Client: The target is a DUF5648 domain-containing protein from Streptosporangiales. Its site combines a greasy helical face with patches rich in arginine and lysine. How should a 90-residue minibinder meet both kinds of chemistry?

Target sequence: MSRISSSARRSIKAGLAVALSAAVSMGLSATVAPQASATTVTKAHSVPGPKAVEKAKLYELVTPHGIFYTANEAEKDNAIAKYGFKPTQTPLYYLATKRFRGGKPLYRLKLKDKPSYLVTASSTERDKLVASGKFSYEGIIGFAPAKPITGNEVQVFRLSNNGRWRLAIAEHKDSILANEPGWRLDGPILYQFTSAD

Starting binder: MKYTEKEIEKIFFELMDEMLDEWEKMAEKYLKKAKKEGKPDPRKIYEEADKIVRKYKKKLGGFPEKVKEKLVEEFEELLEEFLDELEDRL

A model of the two together, with the target as the first chain:
Amino acid sequence: MSRISSSARRSIKAGLAVALSAAVSMGLSATVAPQASATTVTKAHSVPGPKAVEKAKLYELVTPHGIFYTANEAEKDNAIAKYGFKPTQTPLYYLATKRFRGGKPLYRLKLKDKPSYLVTASSTERDKLVASGKFSYEGIIGFAPAKPITGNEVQVFRLSNNGRWRLAIAEHKDSILANEPGWRLDGPILYQFTSAD
Amino acid sequence: MKYTEKEIEKIFFELMDEMLDEWEKMAEKYLKKAKKEGKPDPRKIYEEADKIVRKYKKKLGGFPEKVKEKLVEEFEELLEEFLDELEDRL
Repeated sequence: MSRISSSARRSIKAGLAVALSAAVSMGLSATVAPQASATTVTKAHSVPGPKAVEKAKLYELVTPHGIFYTANEAEKDNAIAKYGFKPTQTPLYYLATKRFRGGKPLYRLKLKDKPSYLVTASSTERDKLVASGKFSYEGIIGFAPAKPITGNEVQVFRLSNNGRWRLAIAEHKDSILANEPGWRLDGPILYQFTSAD
Repeated sequence: MKYTEKEIEKIFFELMDEMLDEWEKMAEKYLKKAKKEGKPDPRKIYEEADKIVRKYKKKLGGFPEKVKEKLVEEFEELLEEFLDELEDRL
């Protein structure tokens, strides 16, 4: 049987009991207490670093009602061929194709009623949007650094306009806000790698 | 609001144990598949494990918001630890 559950459960339960006591105390009172580490459980590391992880280009396609993002070339080709989505010249870069140290997933959601898509790095936001009944969760489009790690990353922002969402790097974000009425800044979401290296 | 600290711990550990059981069944499936077909798609592994954790996050709805936020964070950390272990074995 898998050794994952036995040893991991014991270590996790011990660390969690400490962390849970701290969380409940903070929820019941406004005191600041020293936090015991609940993360002392370590396992063999097979997760690559941000320089070593395989990367894929992030594609942007315009739809009749919004904007579609994918880092999967077959999905991009299918979206063009089957739905007529139109690739843009927006300067977007690369996502990792799997988990890496310092990386977080990027989630894609779709409005149920139309081809308008939203990308978020927040599992909390994803779960709230699905719970609203208005969005379908479509999956992870890739993994991205939460902060600059290697020096070869660019920050990406999300903008919104009445049920449409866009990703943009800083200069493009500024141009949209200055020149395209109705777009609002939602904020930064994560970074992208500037190259496949 | 109505839960004591001990009650919160008990409920959470029971949910965690059930979630880990589901993840172990998933892990067995992928380990057997990998022996026959080679390494499976890491995105599919992540999505299936994440689908399981989302099921258990929904069961935290009765707790005060700050407690719920911390417990969700713990489930997210568990997800990463489980995936690290599974990928090491694949």

Consultant: The starting binder has three helices, with hydrophobic side chains facing the target's helix and acidic ones facing its positive charges. All structures and mutation effects here come from computer prediction, not measurement. We compare each mutant with the working design, the best so far.

Client: Does E87T retain, exceed or fall short of the starting design's binding?

Consultant: It is predicted to fall short. Binder E87, on helix 3, forms a salt bridge with target R99. Threonine is shorter and uncharged, and the mutant has no reliable docked position, so the lost pairing probably matters.

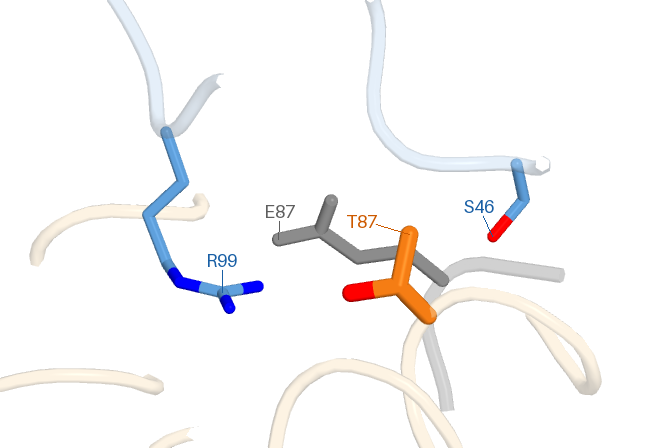
E87T beside target S46 and R99, with the old side chain gray, the new one orange and target residues blue. Dashes in these pictures mark polar contacts in a single prediction; the text follows the consensus of the predictions, so the two can differ.

Client: How does E76Y alter recognition of the target?

Consultant: Predicted recognition worsens sharply. E76, also on helix 3, hydrogen-bonds to target S123. Tyrosine can hydrogen-bond too, but its bulky, neutral ring may suit this polar spot poorly. No convincing complex emerges.

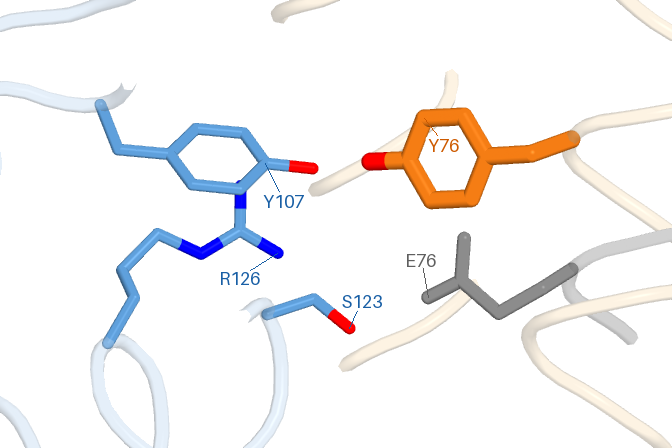
E76Y laid onto the earlier pose, with target Y107, S123 and R126.

Client: Does L83I bind more tightly than the working design?

Consultant: No, less tightly in the prediction. L83 on helix 3 rests against target R99. Isoleucine is equally greasy but branches closer to the backbone, which may spoil the fit or the helix. Its placement on the target is uncertain.

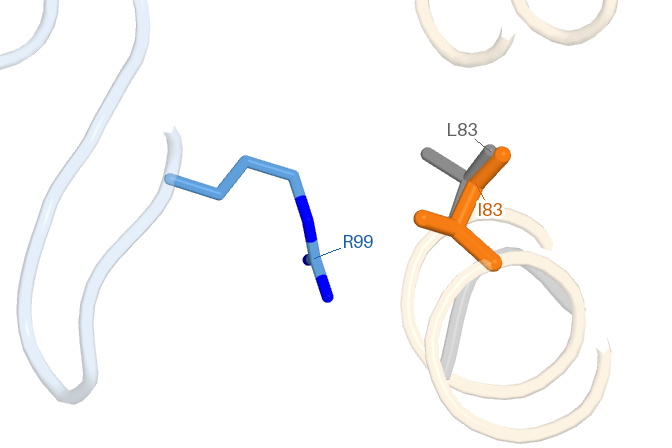
L83I beside target R99.

Client: How does E74L/E76D/E87F stack up?

Consultant: Far behind in predicted binding, with no dependable pose. These helix 3 glutamates respectively touch target L16, hydrogen-bond to S123 and pair with R99. The mutant removes two charges and shortens the third side chain. The earlier E87T result makes position 87 a suspect, but the blame cannot be divided.

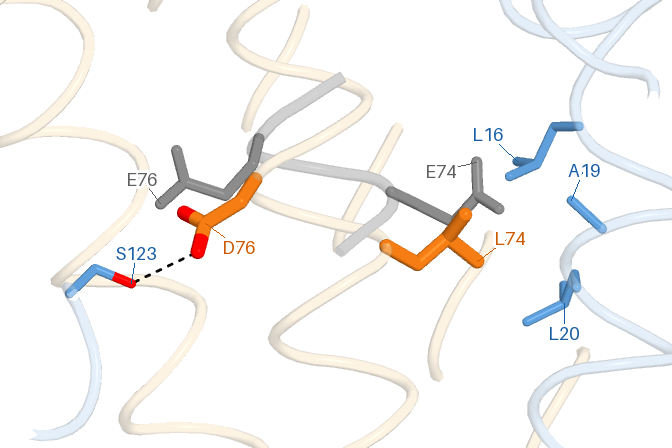
E74L and E76D with target L16, A19, L20 and S123.

Client: Suppose we introduce L86V. What happens to binding?

Consultant: Probably little change. Neither leucine nor the smaller valine at this helix 3 position keeps steady contact with the target. The starting sequence remains the working design.

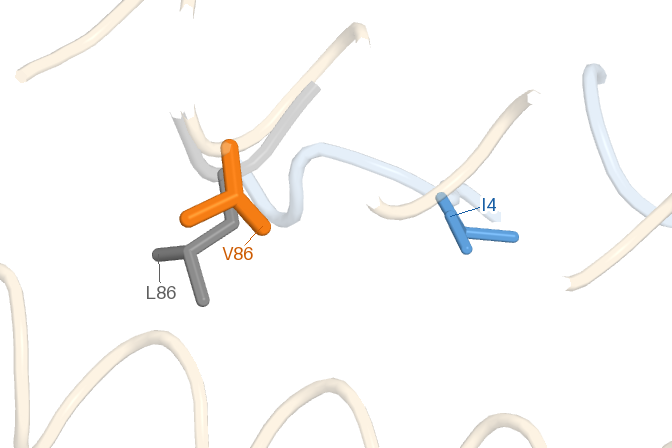
L86V with target I4.

Client: Could E85W give a tighter hold?

Consultant: Yes, a tighter hold is predicted. E85 on helix 3 lies against target I4, whereas tryptophan lies against R3. An aromatic face can suit arginine, which may explain the gain, although binder L71 loses contact with target L20 and binder R89 with target I4. E85W enters the working design.

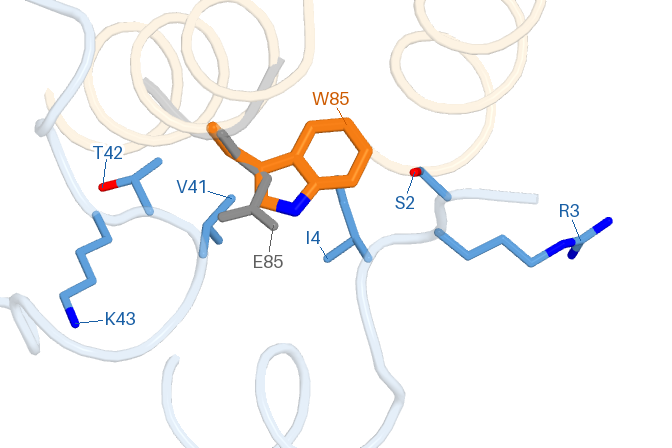
E85W with target S2, R3, I4, V41, T42 and K43.

Client: Does E28R/D50F/D88P retain, exceed or fall short of that binding?

Consultant: It is expected to fall far short, and cannot be docked with confidence. Binder E28 on helix 1 touches target M1, D50 on helix 2 pairs with target R126, and D88 on helix 3 contacts target S46, including a backbone hydrogen bond. Three acids disappear near a basic surface, and proline can disrupt a helix. Any of these could contribute.

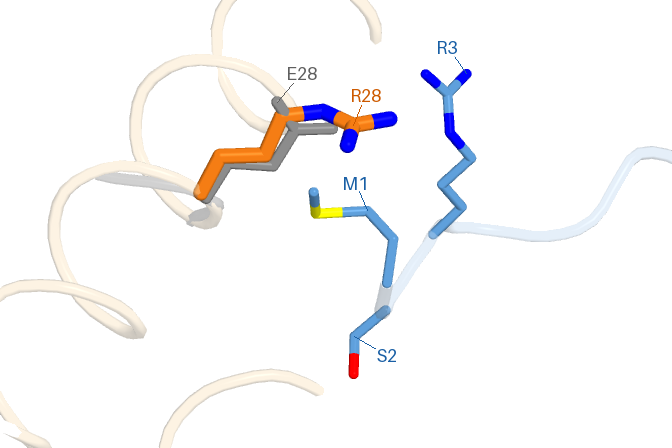
E28R laid onto the earlier pose, with target M1, S2 and R3.

Client: How does E24D alter recognition?

Consultant: Predicted recognition is essentially unchanged. E24 on helix 1 pairs with target R9, touches I4 and hydrogen-bonds to its backbone. Aspartate keeps all of this and adds a salt bridge to R3, without evident benefit. Either acid seems to serve, and E24 stays.

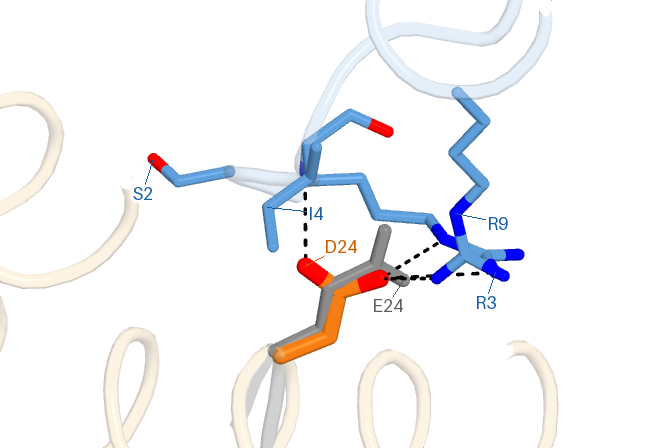
E24D with target S2, R3, I4 and R9.

Client: Does F13K/P42D/W85E bind more tightly?

Consultant: Yes, more tightly by prediction. On helix 1, binder F13 lies against target K13, L16 and A17, while the replacement lysine has no lasting contact. On helix 2, P42 touches target K98, while aspartate touches R99 and hydrogen-bonds to its backbone. Position 85 returns to glutamate and loses its contact with target R3.

The binder also shifts. Its D17 gains a backbone hydrogen bond with target R9, and its W23 and R43 reach target I4 and F143, while contacts with target Y107 and Y137 go. An acid beside R99 makes chemical sense, but no single mutation can take the credit. This becomes the working design.

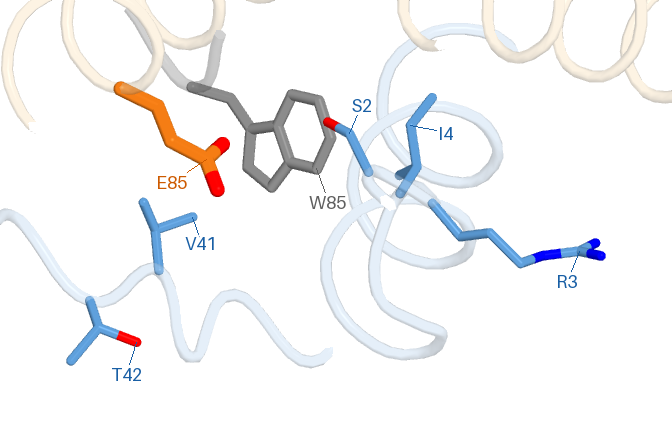
W85E with target S2, R3, I4, V41 and T42.

Client: How does L20F/E28K/E80R compare on binding?

Consultant: The prediction puts it far behind, without a trustworthy pose. On helix 1, binder L20 nestles against target R9, I12 and K13, and E28 only grazes target S2. On helix 3, E80 holds target R99 through a salt bridge and a backbone hydrogen bond. Arginine there would plausibly repel R99, though the added bulk at 20 and the charge reversal at 28 could also hurt.

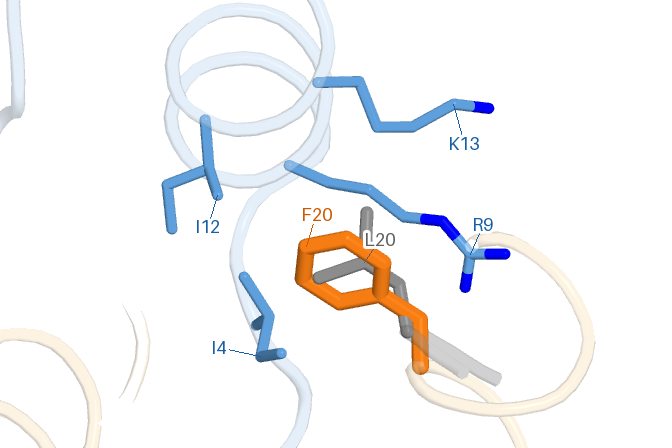
L20F with target I4, R9, I12 and K13.

Client: Suppose we introduce D50E. What happens?

Consultant: Binding would probably weaken. Both acids form a salt bridge from helix 2 to target R126. With the longer one, binder R43 loses contact with target F143 and binder R54 draws away from R126 and D127, while binder K57 gains a pairing with D127 and E24 touches target R3. These mixed changes give no clear explanation.

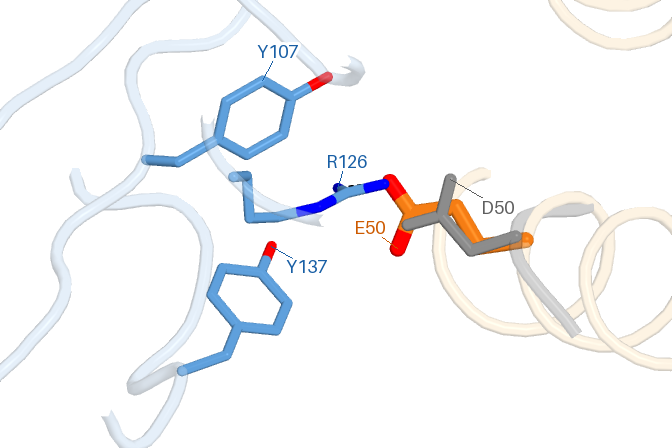
D50E with target Y107, R126 and Y137.

Client: Could L20K tighten the hold?

Consultant: No, the modelled hold is looser. Lysine gives up leucine's contacts with target R9, I12 and K13 and finds no steady partner. The pose shifts, and binder D17 loses its salt bridges to target R9 and K13. A positive charge is probably unwelcome beside those two basic residues.

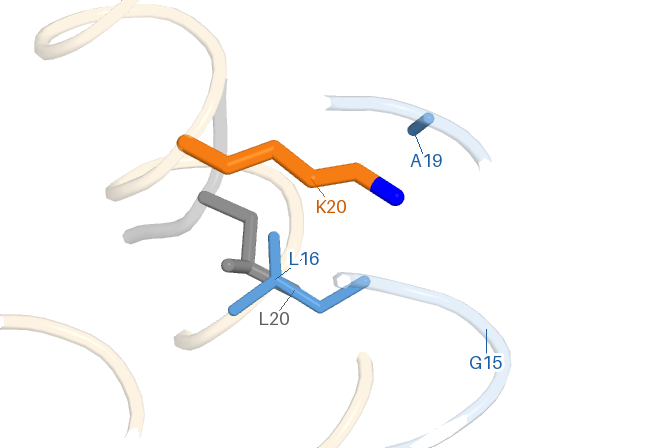
L20K with target G15, L16 and A19, the old binder laid onto the new pose.

Client: Does V72A retain, exceed or fall short of the working design's binding?

Consultant: It is predicted to retain it. V72 on helix 3 merely brushes target S123 and T124, so alanine gives up little by losing that contact. We keep valine.

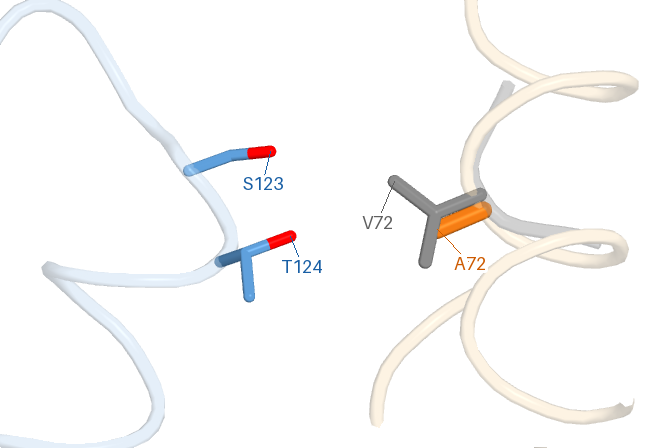
V72A with target S123 and T124.

Client: How does L78K alter recognition?

Consultant: Recognition worsens in the model. L78 on helix 3 sits against target I4 and I12. Lysine touches target I12, G15 and L16 in a shifted pose, and binder W23 and E24 no longer rest against I4. These nonpolar surroundings likely compensate poorly for a charged group.

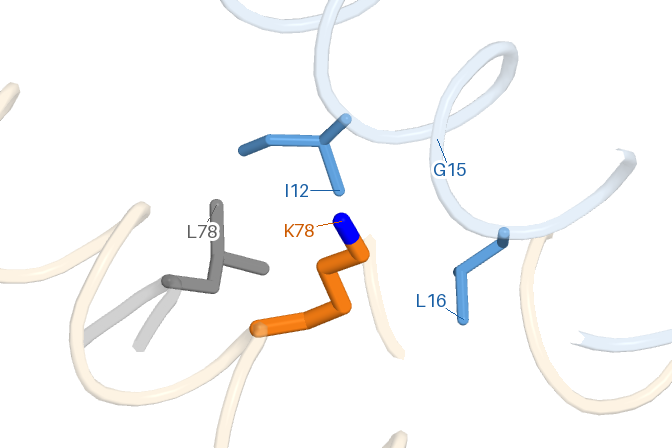
L78K with target I12, G15 and L16, the old binder laid onto the new pose.

Client: Does Y30L bind more tightly?

Consultant: Yes, it is predicted to, although neither residue at this helix 1 position steadily touches the target. Elsewhere, binder D42 replaces R43 against target F143, binder F82 meets target S2, and binder R54 stops resting against target D127. The effect may be indirect, through the binder's own packing, but the contacts do not settle it. Y30L joins the working design.

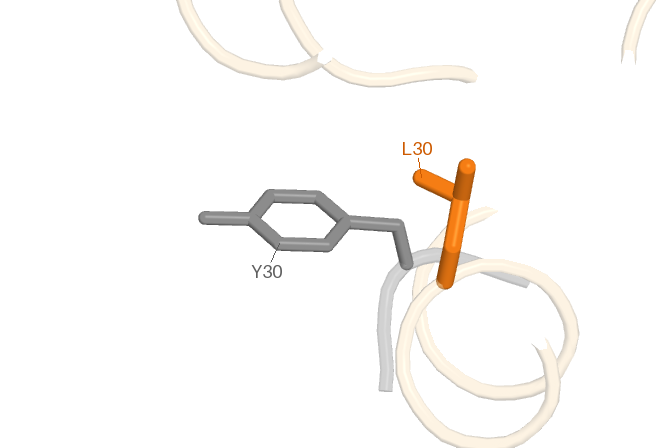
Y30L, with no target residue close enough to draw.

Client: How does L86F stack up?

Consultant: Far behind in computed binding. Position 86 still has no steady target contact, yet the pose shifts. Binder D17 and E24 lose their salt bridges to target R9, and W23 leaves target I4, despite new contacts elsewhere along helix 1. Since valine is tolerated in the earlier design, the larger ring may disturb how the binder's helices fit together.

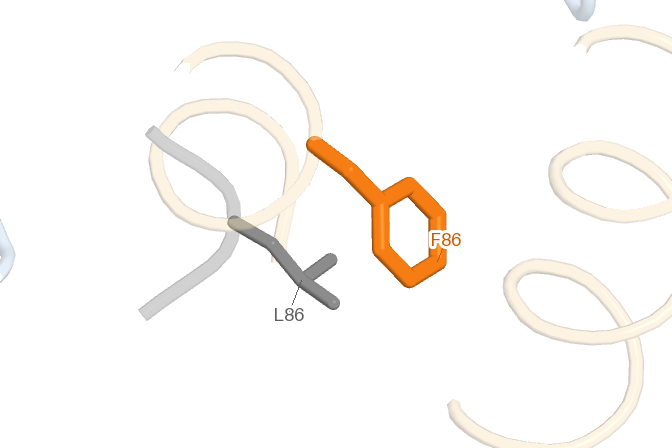
L86F, the old binder laid onto the new pose, with no target residue close enough to draw.

Client: Suppose we introduce L20A. What happens to binding?

Consultant: Probably little change. Alanine gives up the contacts with target R9, I12 and K13 and just skims target L16. The pose shifts, and binder D17 loses its bonds to R9. Leucine's packing therefore looks dispensable, and the trouble with L20K more likely comes from lysine itself. Leucine stays.

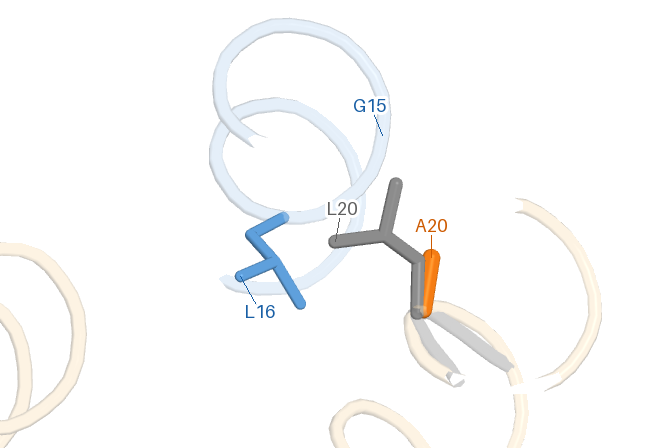
L20A with target G15 and L16, the old binder laid onto the new pose.

Client: Which design comes out best overall?

Consultant: The one carrying F13K/Y30L/P42D, with position 85 back at its original glutamate. Its predicted binding is far better than the starting design's, and its interface is modelled with confidence.

Final binder: MKYTEKEIEKIFKELMDEMLDEWEKMAEKLLKKAKKEGKPDDRKIYEEADKIVRKYKKKLGGFPEKVKEKLVEEFEELLEEFLDELEDRL

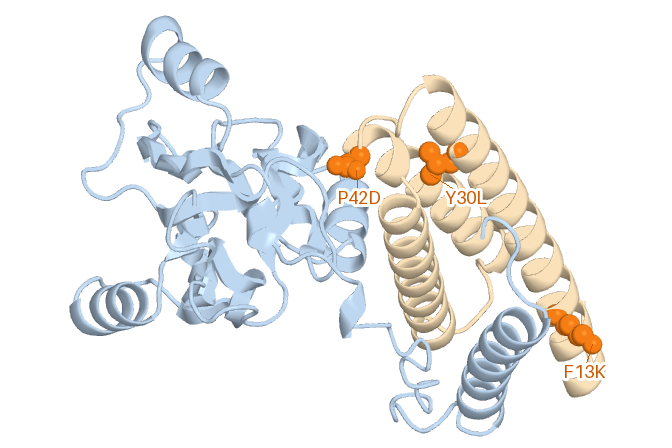
The final complex, with the target pale blue, the binder pale orange and side chains that differ from the start as orange spheres.

Client: So what does this target want from a binder?

Consultant: The predictions favor acids facing its basic patches. Binder E80, D84 and E87 pair with target R99, with D42 and L83 alongside, and D84 and D88 pair with target R101. Binder D17, D21 and E24 meet target R9, and either acid suits position 24. Aspartate is preferred at 50, opposite target R126, and glutamate at 76, opposite S123. Several of these contacts, including those of D21 and D84, are never probed by mutation.

Nonpolar side chains complete the modelled interface. Binder L78 covers target I4 and I12, W23 meets target I4, F12 meets target L16 and L20, and Y46 lies against target P105, I140 and F143. Leucine is favored over isoleucine at binder position 83 and over tyrosine at 30, while 20 and 72 tolerate alanine.

The predictions argue against removing acids around target R99, placing lysine at binder positions 20 or 78, and introducing tyrosine at 76 or phenylalanine at 86.